# Minibinder design against a GNAT family N-acetyltransferase from Solirubrobacterales

Target sequence: MQTSLEMRSPADLRPAAPPRIPADLTPVPPEKGDVNRRLYRGVGAAYAWTDRLAWTPERWAAWTASVTTHRALAAVHGVPCEAGFFELAVQPRGTVEIVIFGLLPDYHGLGLGGWLLTRAIEEAWALHPDGTRRVWVHTRRLDGPAALPNYRARGLRPFDALVSALP

Starting binder sequence: SKEELVEEVEDLIEELWEAMAEIVRRTGSDELESIMHEVIRELYAMLVFAKRKDGEDSEEALREIIEIIKELIRIVREAQ

Folding the sequences together gives this model.
């Protein structure tokens, strides 16, 4: 079962509580697609993500040139380490998709998921060159049991992607 | 013009989405739904990349995308 969710106003965002440990975002330059590949594999291993595993370096480079990536750093023991990432895609008609969002397994259960999603939505609302009018995400049941509750808790609402034309 | 080509790509992506969504609704196929999302994301990525090129290179890339999408729409509609 696949679910699509959207937000059509930044006022609908319900920010998560701040993380209990120090955490911050670092932009990932588009030419550093090996970072995206590494984090995709690390985050996706727990959820059997397979769609990008056979991508060539050239395909990774084309992809990362087309999206905006941030990685999350968290300082569990005072040293910032990679904890997760998200990718945002600019689409027509003021639409930004959260293509991927996730935490490495060692960072689950630390209160970071709500924070990271909040940050992804905030970055999405600031991203579109024509002004963001809609943020959306598509998820599958295999993305883990916490994904859909987190999306709803931040103010994203389900919509039927098979009926609603893109924007 | 470049702007006209971009608009045509965007319109064709929407048309492809509608065609694929019709098949997904009729079949209820979870796998086809995943494929639909992957294809659309790839086409948007190609559009972003093409728009960043300069002048004639951008227009050439956009025309290639237009032909790709037209062929995909044909294939999807023939699979009905």

All structures and effects described here were computed, and none comes from a binding measurement.

## Helix 1 and the first half of helix 2

Step 1 changed the binder's E to K at position 10 and E to Q at position 18, both in helix 1, for a large predicted loss. E10 had rested against the target's P92, while E18 only grazed its A165. The variant could not be placed reliably. A lysine near the target's R93 may have been repelled, but neither change was tested alone.

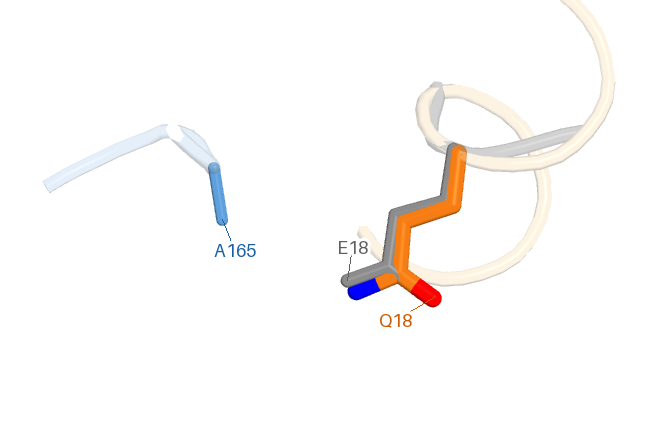
E to Q at position 18 near the target's A165, overlaid on the earlier pose, with the old side chain gray, the new one orange and target residues blue. Only one of the repeated predictions is pictured each time, with dashes for its possible hydrogen bonds; a bond that most other predictions lack is treated as absent in the text.

Step 2, E to T at position 33 and H to I at position 37 in helix 2, left predicted affinity about level. T33 gave up contact with the target's Q2. I37 stayed against the target's W136 and H138 but could not keep histidine's hydrogen bond to H138. The binder's S34 bonded to H138 instead, and its E38 paired with the target's R140, perhaps offsetting several contacts lost from helix 1. The starting design remained the current lead.

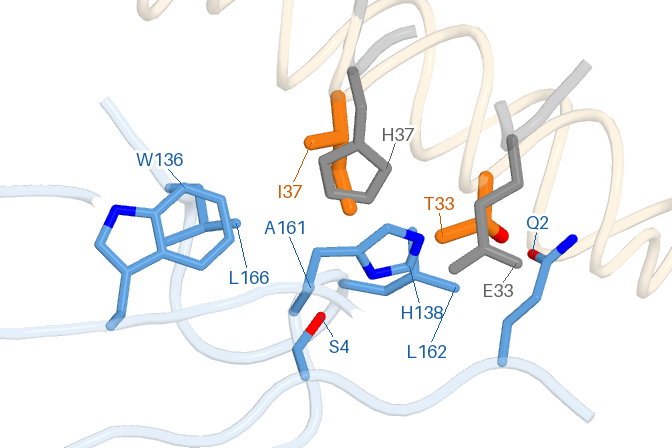
H to I at position 37 and E to T at position 33, with the target's Q2, W136, H138 and L162.

In step 3, E to A at position 18 and V to P at position 24 were strongly disfavored by the calculation. No dependable pose emerged. V24 had given helix 1 a hydrophobic contact with the target's L162, and proline, which cannot donate a backbone hydrogen bond, may have distorted that helix.

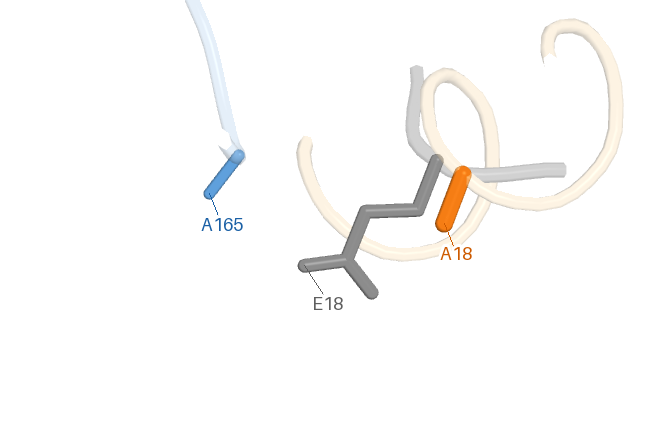
E to A at position 18 near the target's A165, overlaid on the earlier pose.

Step 4 combined A to V at position 21 in helix 1 with D to L at position 30 in helix 2, and the modelled interaction got much weaker. V21 still met the target's L162, but L30 kept only the backbone hydrogen bond among aspartate's contacts with the target's Q2. The binder's D11 lost its salt bridge to the target's R93, and its W17 lost a hydrogen bond to the target's A161 backbone. Those two also vanished in step 2 at no net cost, so they are an incomplete explanation.

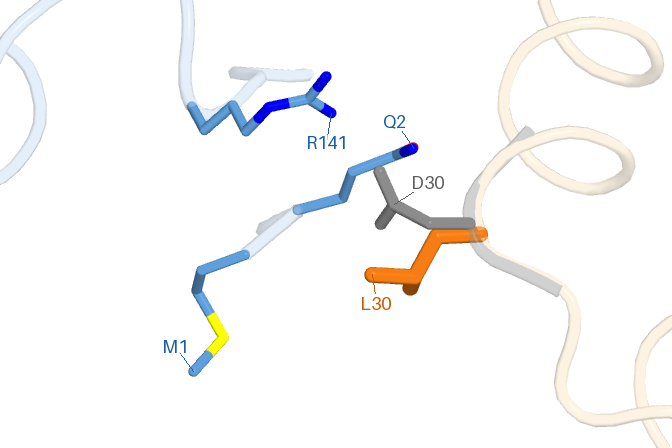
D to L at position 30, beside the target's M1 and Q2.

## Helix 2 and its neighbors in helix 1

For step 5, Y to G at position 44 and F to K at position 49, the predicted effect was sharply negative. Y44 had lain against the target's Q91 and P92, and F49 against its A65. Glycine only skimmed the surface, and lysine made no lasting contact. New contacts elsewhere, including a salt bridge from the binder's K51 to the target's D130, apparently could not replace this packing and the lost hydrogen bonds of binder residues H37 and R52.

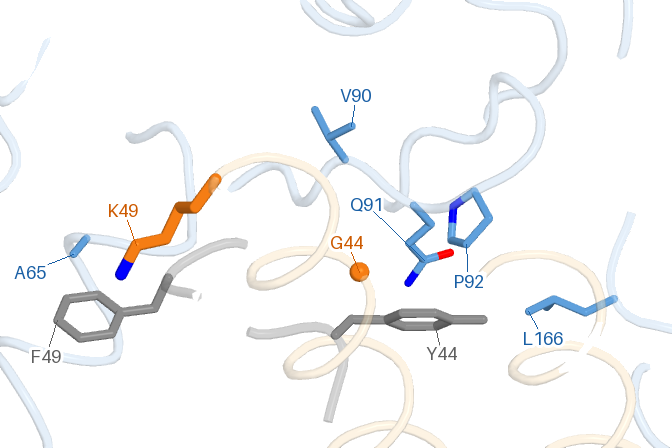
Y to G at position 44 and F to K at position 49, with the target's A65, Q91 and P92.

Step 6 changed D to E at position 30 and H to F at position 37, with little predicted effect, and was not kept. E30 retained the backbone bond to the target's Q2 and reached the backbone of its M1. F37 covered the target's W136 and H138 without a hydrogen bond, suggesting, as in step 2, that nonpolar contact can suffice there.

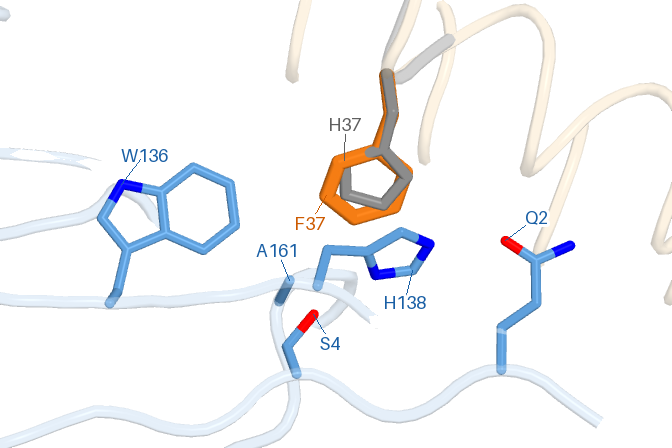
H to F at position 37, beside the target's W136 and H138.

With E to K at position 18 and R to Q at position 41 in step 7, predicted affinity was far lower. R41, midway along helix 2, had formed a salt bridge with the target's E97 and leaned on its V99. Glutamine is shorter and uncharged, which may explain why the modelled placement became uncertain, although the charge reversal at 18 could also have mattered.

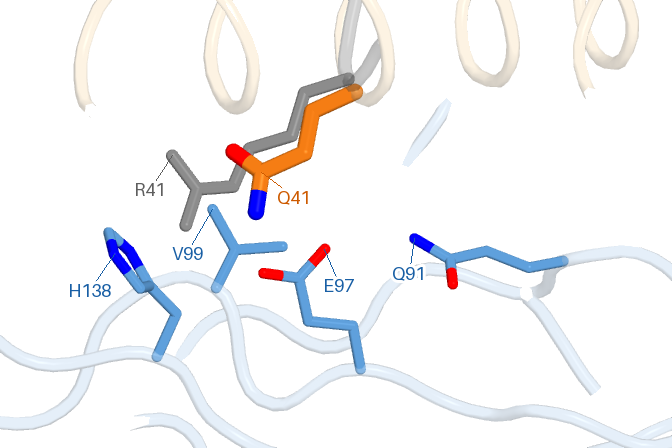
R to Q at position 41, overlaid on the earlier pose, with the target's E97 and V99.

Step 8, V to Y at position 24 and R to M at position 41, brought a large predicted loss. Again the binder had no trustworthy pose. Methionine could mimic arginine's greasy stem but not its charge, and tyrosine may have been too bulky beside the target's L162.

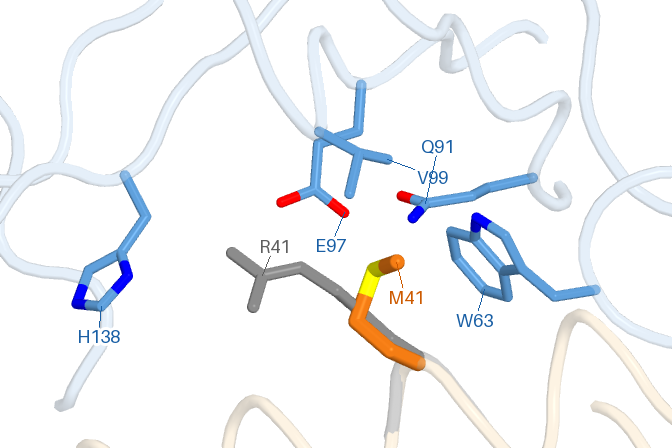
R to M at position 41, overlaid on the earlier pose, with the target's E97, V99 and H138.

The calculation heavily disfavored step 9, E to W at position 10 and E to L at position 42. The complex was too uncertain for new contacts to be read. Leucine could not reproduce E42's salt bridge with the target's R59, and tryptophan put a large ring where E10 had met the target's P92.

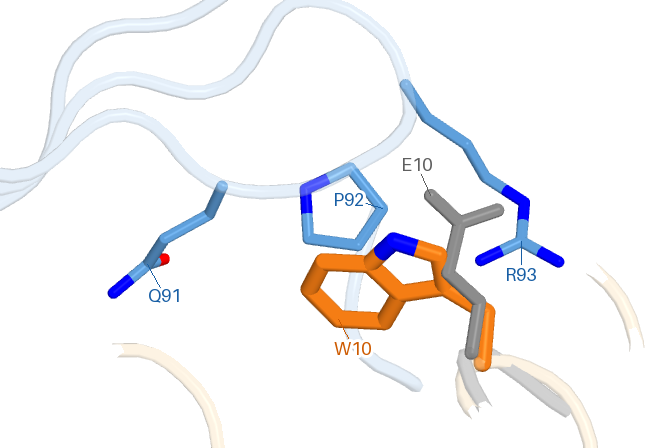
E to W at position 10, overlaid on the earlier pose, with the target's P92 and R93.

Step 10 changed E to Y at position 42 and Y to Q at position 44, and the modelled interaction weakened greatly. Y42 only brushed the target's R59, with no salt bridge. Q44 hydrogen-bonded to the target's Q91 but left its P92. Trading an ion pair and a ring contact for that bond seems to have been a poor exchange.

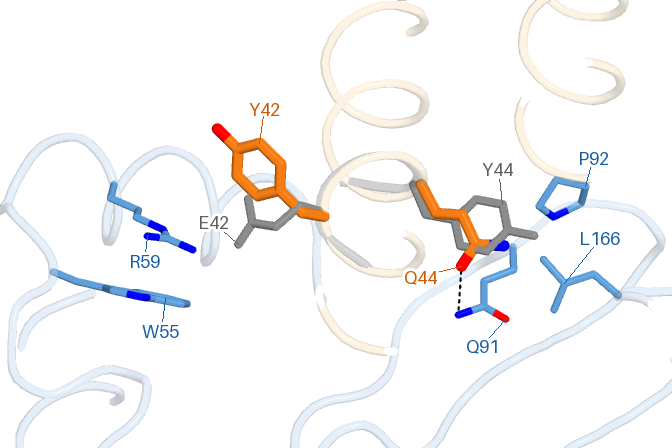
Y to Q at position 44 and E to Y at position 42, with the target's R59, Q91 and P92.

## The patches around the target's A65, P92 and H138

Step 11, Y to L at position 44 and F to L at position 49, gave a large predicted gain. L44 kept the contacts with the target's Q91 and P92 and added its L166. Where F49 had reached only A65, L49 nestled against A62, A65 and S66 of the target helix. A branched aliphatic side chain probably fitted these small residues better than a flat ring. Both changes entered the current lead.

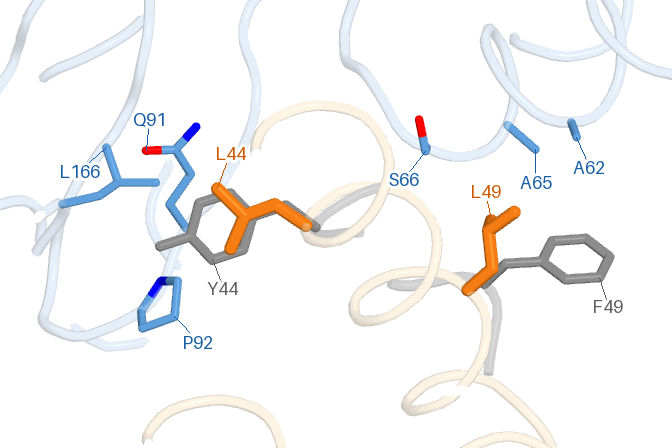
Y to L at position 44 and F to L at position 49, with the target's A62, A65, S66, Q91, P92 and L166.

In step 12, A to G at position 21 and H to Y at position 37 made predicted affinity much lower. G21 nearly lost touch with the target's L162, and glycine also tends to destabilize helices. Y37 stayed against the target's W136 and H138 but hydrogen-bonded to its S4 instead of H138. Since another aromatic ring had been tolerated at 37, glycine was the likelier cause.

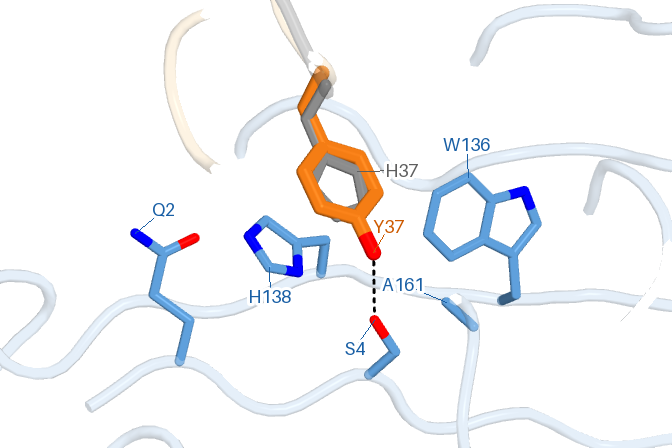
H to Y at position 37, with the target's S4, W136 and H138.

Step 13 changed L to M at position 44 and L back to F at position 49, with a strongly negative predicted effect. M44 no longer reached the target's L166, and F49 met its A62 and A65 but not S66. This fitted a preference for leucine at 49, without isolating it.

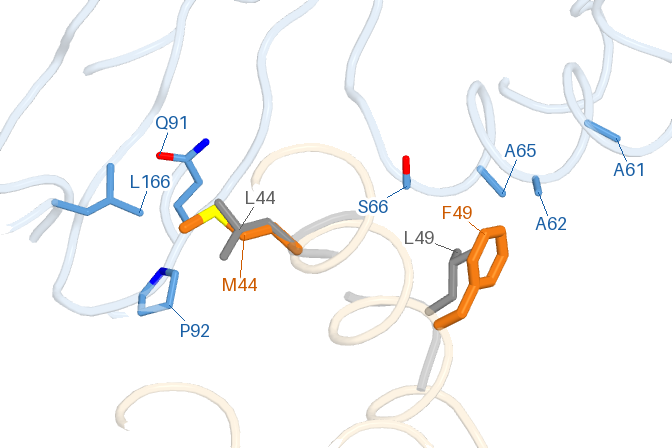
L to F at position 49 and L to M at position 44, with the target's A62, A65, S66, P92 and L166.

## The rim of the interface and the length of helix 2

Step 14, E to Q at position 14 in helix 1 and D to H at position 30, left the modelled interaction about as strong as before, and the current lead stayed. Q14 exchanged a salt bridge with the target's R93 for contact with its L166. H30 lost a hydrogen bond to the target's M1 but kept the backbone bond to Q2. Neither acidic side chain appeared essential.

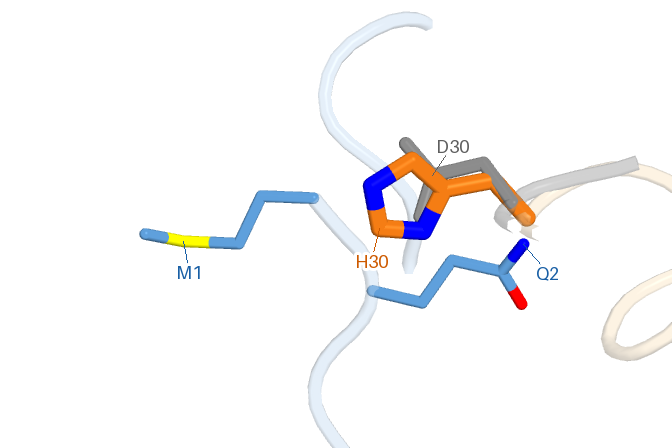
D to H at position 30, beside the target's M1 and Q2.

A to V at position 19 and H to F at position 37, in step 15, produced a large predicted loss. The binder could not be positioned with confidence. A19 had no lasting target contact, and F37 had been tolerated in step 6, so the contacts did not explain this. Valine may have disturbed helix 1 or the binder's own core.

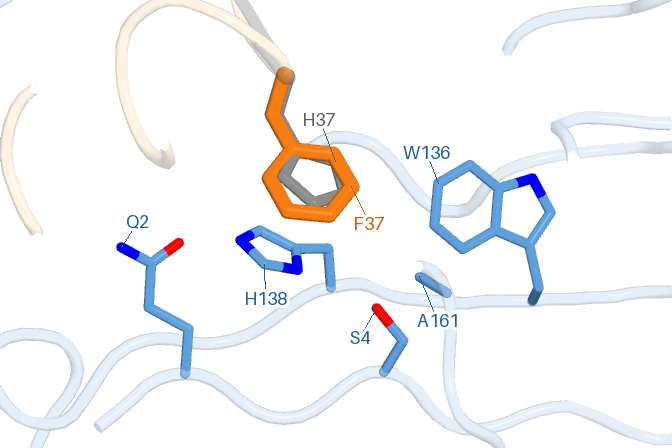
H to F at position 37, overlaid on the earlier pose, with the target's W136 and H138.

Step 16, A to H at position 45 and L to V at position 49, was strongly disfavored by the calculation. No reliable complex resulted. A45 had sat against the target's W63, where histidine may not have had room, and the shorter valine may not have spanned leucine's patch on the same target helix.

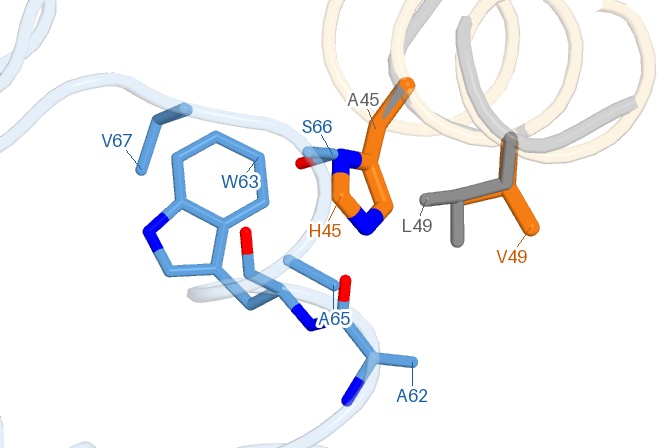
L to V at position 49 and A to H at position 45, overlaid on the earlier pose, with the target's A62, W63, A65 and S66.

Step 17 changed L back to Y at position 44 and Q to I at position 80, the binder's C-terminus, and the predicted effect was positive. Y44 lay against the target's Q91 and P92 but gave up L166, while the binder's W17 shifted its packing from the target's A161 to W136. Position 80 had no steady target contact before or after, so the source of the gain was unclear. Both changes were carried into the current lead.

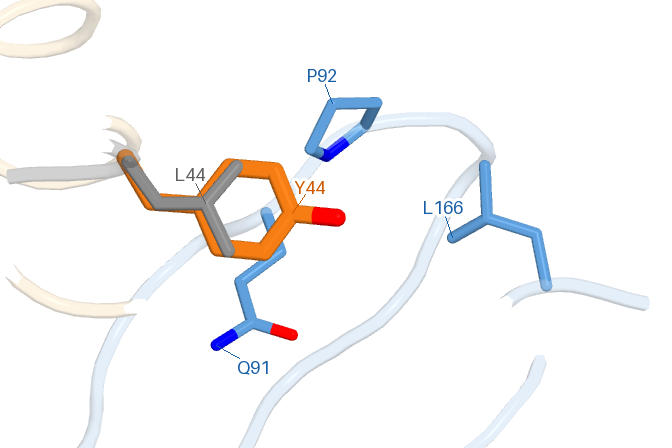
L to Y at position 44, with the target's Q91, P92 and L166.

With E to R at position 10 and A to R at position 21 in step 18, predicted affinity fell steeply. The pose became unreliable. Arginine at 21 may have crowded the target's L162, which alanine had fitted against, while arginine at 10 put positive charge near the target's R93.

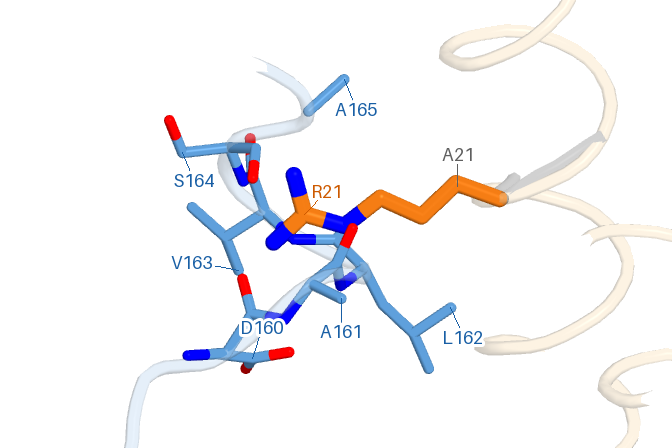
A to R at position 21, overlaid on the earlier pose, with the target's A161, L162 and V163.

## What the target wants from a binder

The best design came from step 17: SKEELVEEVEDLIEELWEAMAEIVRRTGSDELESIMHEVIRELYAMLVLAKRKDGEDSEEALREIIEIIKELIRIVREAI

It differed from the start only by F to L at position 49 and Q to I at position 80. Its predicted affinity was far higher, and its interface was modelled with confidence.

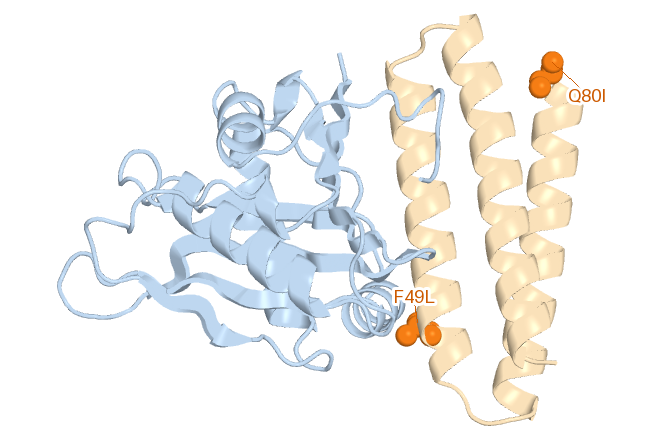
The final complex, with the target pale blue, the binder pale orange and side chains that differ from the start as orange spheres.

Because changes came in pairs, individual preferences are inferences. On binder helix 2, the predictions favored leucine at 49 against the target's A62, A65 and S66, a small residue at 45 against its W63, and tyrosine or leucine at 44 over its Q91 and P92. They also favored keeping the binder's R41 and E42, paired with the target's E97 and R59. Binder position 37 covered the target's W136 and H138, with histidine, isoleucine or phenylalanine looking comparable on the starting design.

On helix 1, the predictions favored alanine at 21 and valine at 24 around the target's L162, with W17 close by. Binder positions 14, 30 and 33 accepted some polar replacements.

The changes to avoid, by these predictions, were proline or glycine in the contacting helices, extra bulk at 21, 24 or 45, and loss of charge at 41 or 42. Every variant that replaced the binder's E10 or E18 also had much lower predicted affinity, which favored leaving both in place.